Client: A lone threonine sits among the methionines and leucines of this site on nucleoid-associated protein EII25_05535, from Erysipelotrichaceae.

The target is: MDLSKLMKQAQQMQRDLAKQEEALKAQVYEGSASNNQVVVTVSGEQKVLSLEIAEELINKEDKDILQDLVMIAINDALTKASDDRAEKMDALTAGIKVPGMF

The starting minibinder is: SDAIEARRRYLQRRIRKLRQVIRESRDALRTAPLSEEQRAILERLVRIYEGILARAERKLAAL

Folding the sequences together gives this model.
Amino acid sequence: MDLSKLMKQAQQMQRDLAKQEEALKAQVYEGSASNNQVVVTVSGEQKVLSLEIAEELINKEDKDILQDLVMIAINDALTKASDDRAEKMDALTAGIKVPGMF
Amino acid sequence: SDAIEARRRYLQRRIRKLRQVIRESRDALRTAPLSEEQRAILERLVRIYEGILARAERKLAAL
């Protein structure tokens, strides 16, 4: 690939990435545990936005279970966010053009 | 099965294309008269493609 075409493709990818990053900021991902007894939302920037805990889980006997369910719900939300980001990044490169390969 | 082999061939082609673009970009970084701005753009492209390549390689290994 000649340098001029390589640089144009790099610049276009840079613009596409900036647009994708802005779109991902607006995305919200929901994770849950125990039939929605714990529900977490995170942003595409991996920031926790909300945590909801069913009232029946709030007692001394269930402390360890509650902690586990919160971790499961958070990790579920973060996994969904990570998977969506990876899918969108892969899609940006699905049409990679190299001289003789386009 | 046929579906697995089709996915394997797709991943292999994608990996080949990614490796080629990364190689050409690194060659340009070493040999071409790039401005600081052009160098930064191309270096960022290489990092991004390397991340995508690593994911594709993991998917292929998991088949």

Consultant: Every structure and binding outcome we discuss is a computational prediction, not a measurement.

Client: What does L42F do in the binder's second helix?

Consultant: It is predicted to bind more weakly. Binder L42 rests against target L6 and M7, and the mutant has no reliable placement. The ring may be too bulky there.

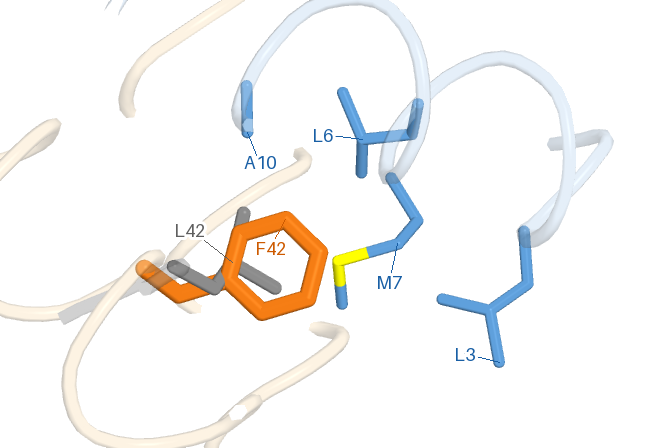
L42F beside target L3, L6, M7 and A10, with the old side chain gray, the new orange and target residues blue. Here and below, any dashes link polar atoms that lie close in one sampled model; a bond that most other predictions lack is treated as absent in the text.

Client: And R14L, in the first helix?

Consultant: A large predicted loss. Binder R14 hydrogen-bonds to target T93 and the backbones of D90 and T93. Leucine's side chain cannot, which may explain why no convincing complex emerges.

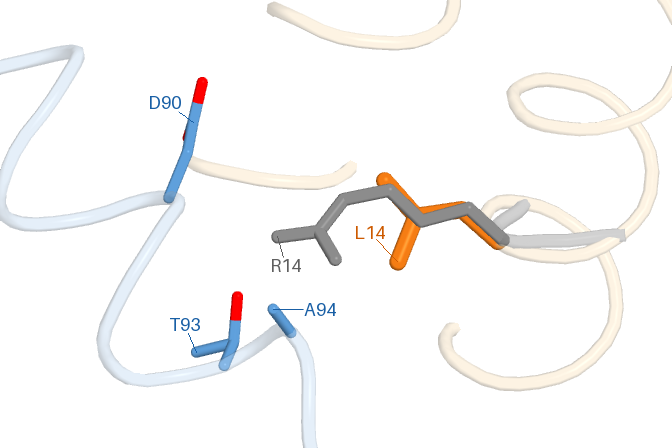
R14L overlaid on the incumbent's pose, near target D90, T93 and A94.

Client: What about Q38L, early in the second helix?

Consultant: This mutant is expected to be a weaker binder. Binder Q38 lies against target M7. Leucine might seem a natural partner for methionine, but the pose becomes uncertain, and the contacts don't say why.

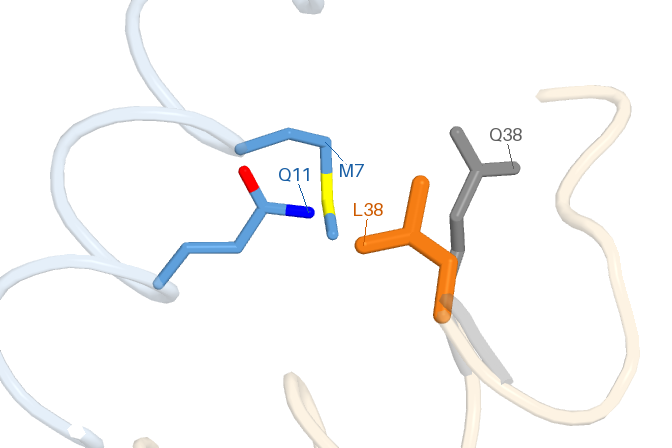
Q38L overlaid on the incumbent's pose, near target M7 and Q11.

Client: How does K17G fare in the first helix?

Consultant: Predicted binding is about the same, so the incumbent stays. Both lysine and glycine only graze target V98, while binder Q20 shifts from target V98 and M101 to P99.

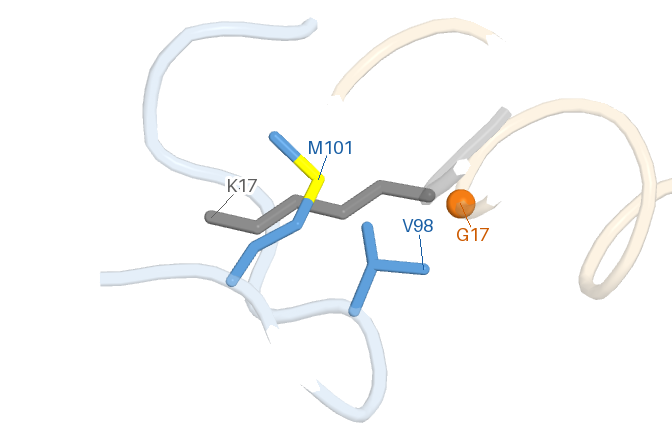
K17G with target V98 and M101.

Client: And S25R/L42K, one in each helix?

Consultant: The pair is predicted to bind far more weakly. Binder S25 brushes target L6, and binder L42 meets L6 and M7; the mutant has no dependable pose. Charges probably suit this nonpolar patch poorly, though neither mutation is isolated.

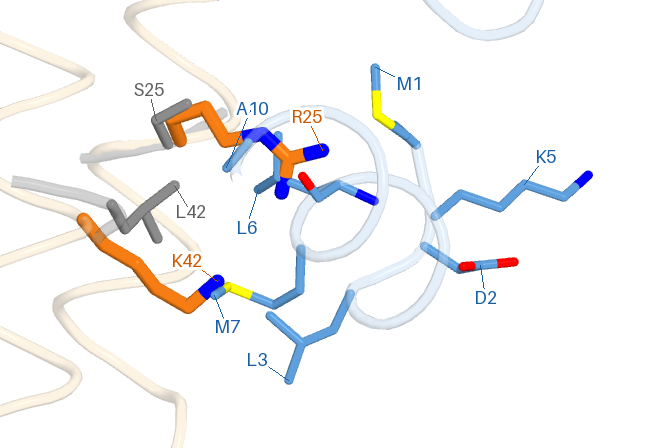
S25R/L42K overlaid on the incumbent's pose, near target L3, L6 and M7.

Client: What happens with R14M?

Consultant: A large loss is predicted, with no trustworthy placement. Methionine is long and flexible but cannot replace arginine's hydrogen bonds to target D90 and T93, so reach alone seems insufficient.

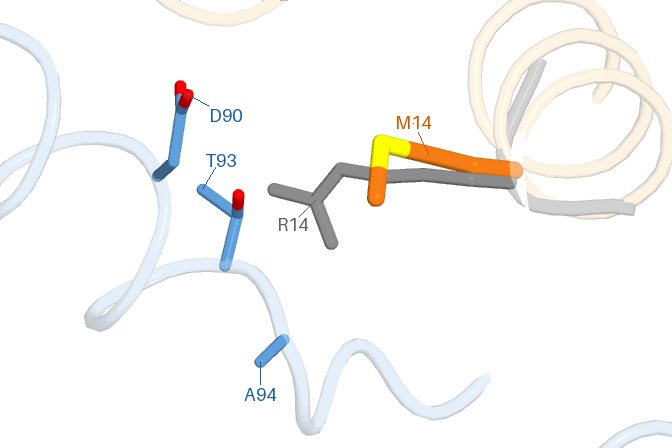
R14M overlaid on the incumbent's pose, near target D90, T93 and A94.

Client: And Q20A, in the first helix?

Consultant: It is predicted to bind more tightly and becomes the incumbent. Alanine keeps target V98 and gives up M101. Binder R14 gains a salt bridge to target D90, and binder V21 and I41 reach target I96 and Q14 respectively, though binder Y49 leaves target M13. A smaller side chain may let the target's loop settle better.

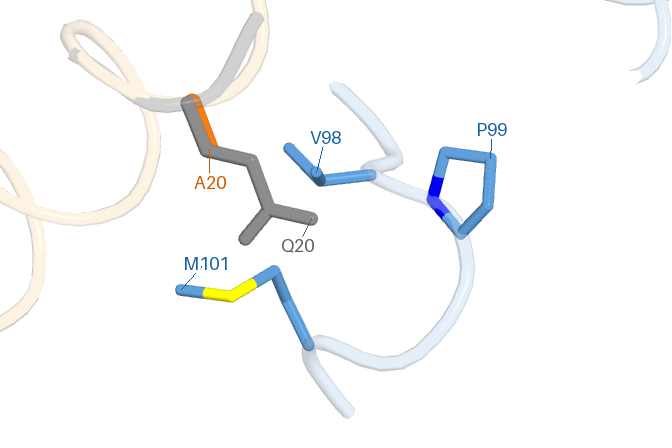
Q20A with target V98, P99 and M101.

Client: What does I52K do in the second helix?

Consultant: It is expected to be a much weaker binder. Binder I52 sits against target M89 and T93, and with lysine the pose is unresolved. A long, charged side chain may be hard to accommodate there.

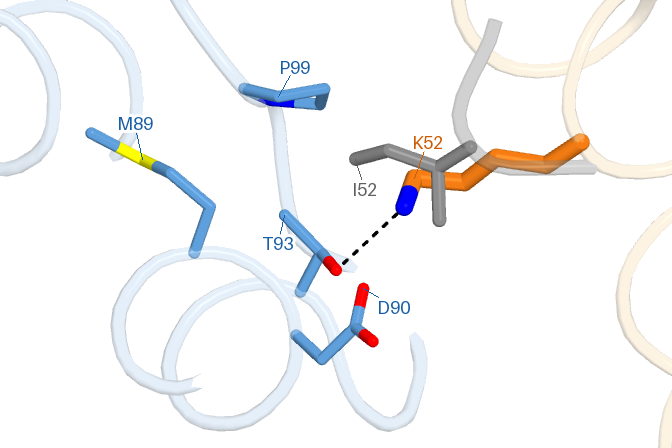
I52K with target M89, D90 and T93.

Client: How about E24W/I52L?

Consultant: A predicted loss. In the first helix, tryptophan keeps glutamate's contacts with target M1 and P99 and adds D2 and L6, while leucine retains target M89 and T93. Binder R14 loses its hydrogen bond to the target D90 backbone. Either mutation could be responsible; broader contact is no guarantee of improvement.

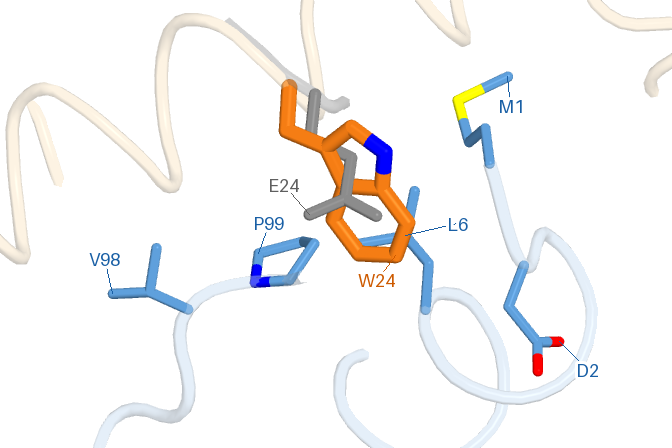
E24W with target M1, D2, L6 and P99.

Client: And V21W/R55N?

Consultant: No real change is predicted, so neither is kept. In the first helix, tryptophan retains target I96 and trades V98 for L6 and a hydrogen bond to Q9. In the second, asparagine loses the salt bridge to target D90, while binder R44 gains one to target E21. These shifts may cancel.

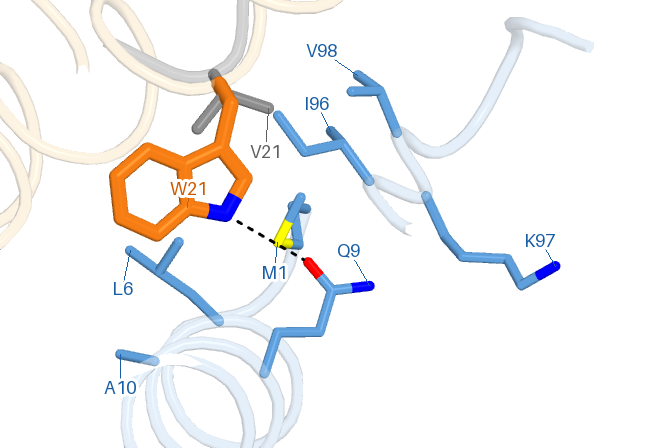
V21W with target L6, Q9, I96 and V98.

Client: What about K17R/E24M, both in the first helix?

Consultant: This mutant is expected to be a stronger binder and takes over as incumbent. Arginine only skims target I96 and V98, where lysine now rests on V98; methionine keeps target P99 but loses M1. An uncharged neighbor may suit that proline, but the contacts offer no clear explanation, and the credit belongs to the pair.

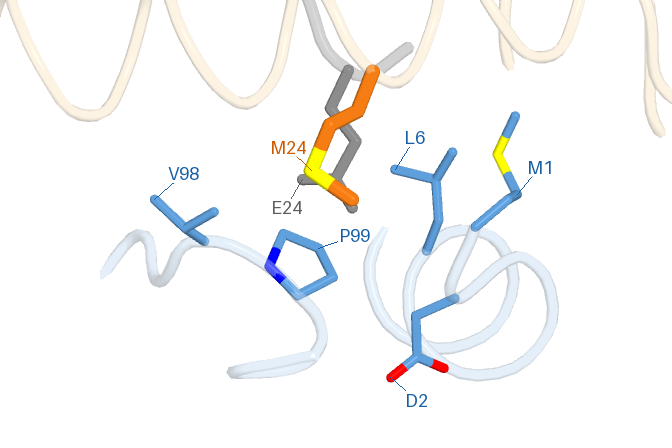
E24M with target M1, V98 and P99.

Client: And A28Q, further along that helix?

Consultant: It is predicted to bind more weakly. Alanine touches target M1, whereas glutamine meets L3 and L6, and binder A32 loses target L3. The longer side chain may displace that contact.

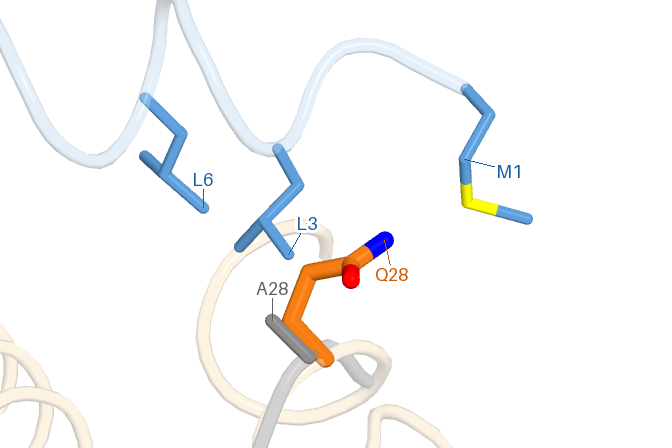
A28Q with target M1, L3 and L6.

Client: How does I48L fare in the second helix?

Consultant: Expected binding holds level, and the incumbent stands. The side chain moves from target L17 to M13 and M89, apparently an even exchange of hydrophobic partners.

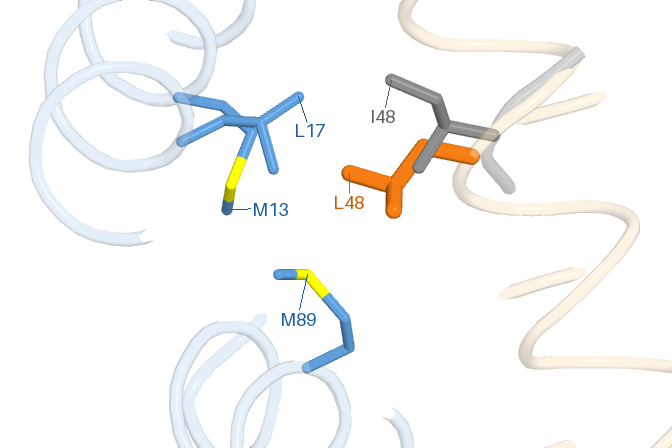
I48L with target M13, L17 and M89.

Client: And R14H/V21T?

Consultant: Predicted binding is much the same, so neither carries forward. Histidine loses the salt bridge to target D90 but still hydrogen-bonds to T93 and lies against A94. Threonine swaps valine's contact with target V98 for P99. The retained hydrogen bond may distinguish histidine from leucine and methionine, though the second mutation clouds that comparison.

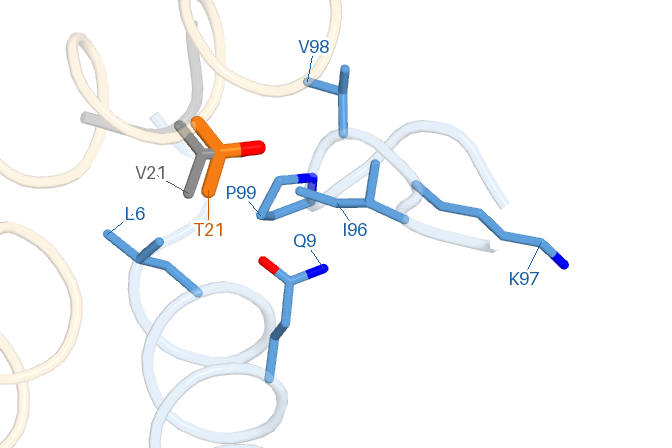
V21T with target I96, V98 and P99.

Client: What does Q38H/L42V do?

Consultant: It brings a predicted loss. Histidine keeps target M7 and adds a hydrogen bond to Q11, while valine keeps M7 but loses L6. Valine may be too short, although the two effects cannot be separated.

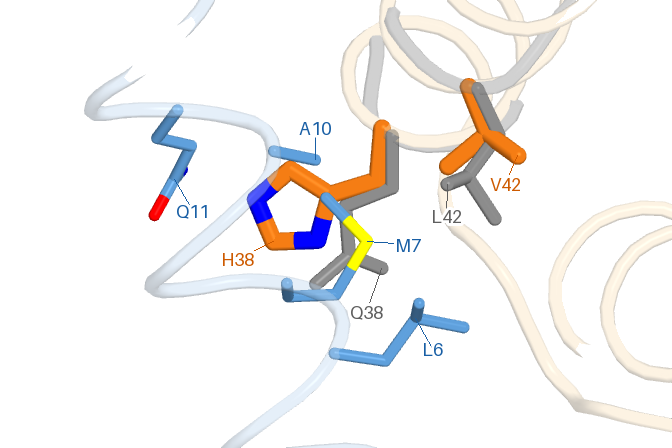
Q38H/L42V with target L6, M7, A10 and Q11.

Client: And L45S, in the second helix?

Consultant: Little difference is predicted, and leucine stays. Serine largely gives up leucine's packing against target A10 and M13. A new hydrogen bond from the binder I41 backbone to target Q14 may compensate.

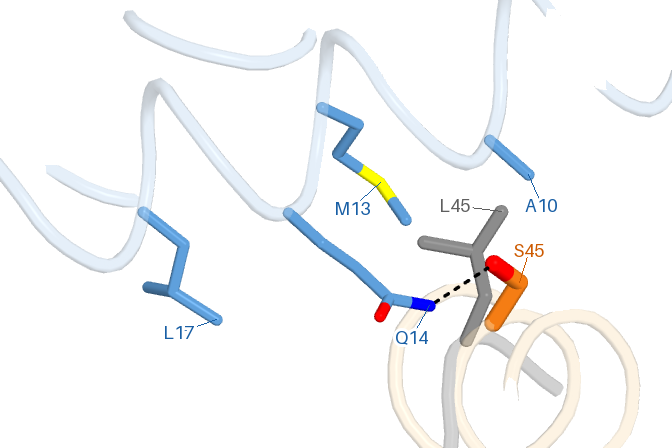
L45S with target A10, M13 and Q14.

Client: What about L45D?

Consultant: That mutant is predicted to bind far more weakly. Aspartate keeps target A10 and M13 and hydrogen-bonds to Q14, but binder R14 loses its salt bridge to target D90. Since serine is tolerated, the likely cost is burying a charge.

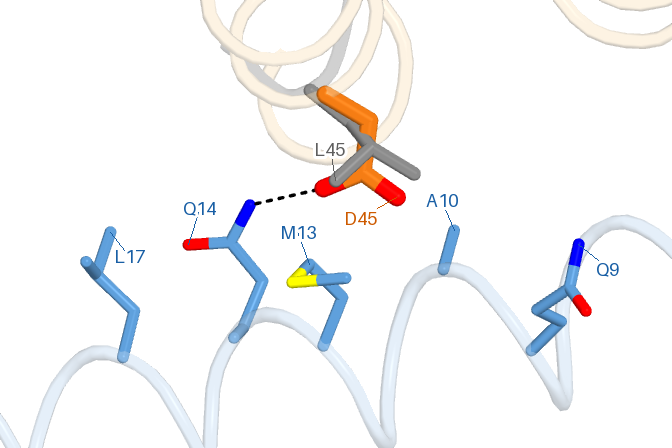
L45D with target A10, M13 and Q14.

Client: And I52S?

Consultant: A predicted gain, making this the incumbent. Serine gives up isoleucine's contact with target M89, stays against T93, and hydrogen-bonds to D90 and T93. Binder R14 also regains its bond to the target D90 backbone, although some packing against target L3, L6 and M13 is lost. A small hydroxyl group seems to fit where lysine does not.

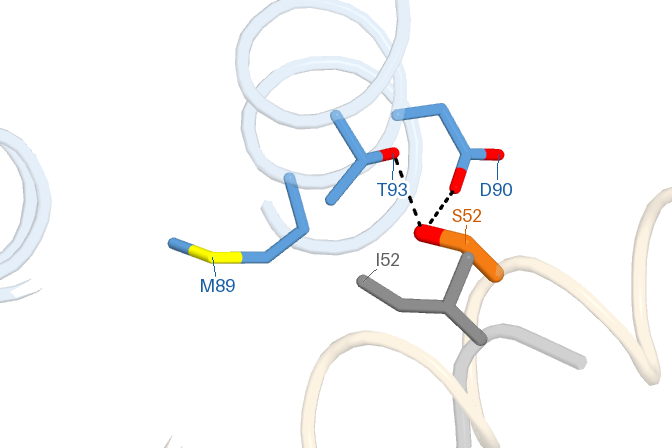
I52S with target M89, D90 and T93.

Client: Which design comes out best overall?

Consultant: K17R/Q20A/E24M/I52S, which is expected to be a much stronger binder than the start and has a confidently modelled interface.

Its sequence is: SDAIEARRRYLQRRIRRLRAVIRMSRDALRTAPLSEEQRAILERLVRIYEGSLARAERKLAAL

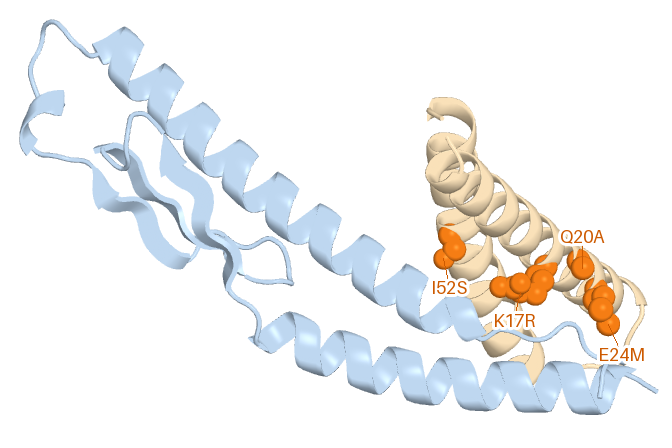
The whole final complex, with the target pale blue, the binder pale orange and side chains differing from the start as orange spheres.

Client: So what does this target want from a binder?

Consultant: The predictions favor a polar anchor around target D90 and T93: arginine at binder position 14, with histidine a possible substitute, and serine at 52. Binder R55 adds a salt bridge that may be replaceable. Along the target's I96 to P99 loop, they favor alanine at binder position 20 and the R17 and M24 pair, beside nonpolar L18 and V21. Against the target helix spanning M7 to L17, they favor keeping binder Q38 and L42, with some latitude at 45 and 48.

They disfavor nonpolar replacements at binder position 14, leucine at 38, phenylalanine at 42 and glutamine at 28. They also argue strongly against charges in closely packed places: aspartate at 45, lysine at 52, and S25R/L42K together.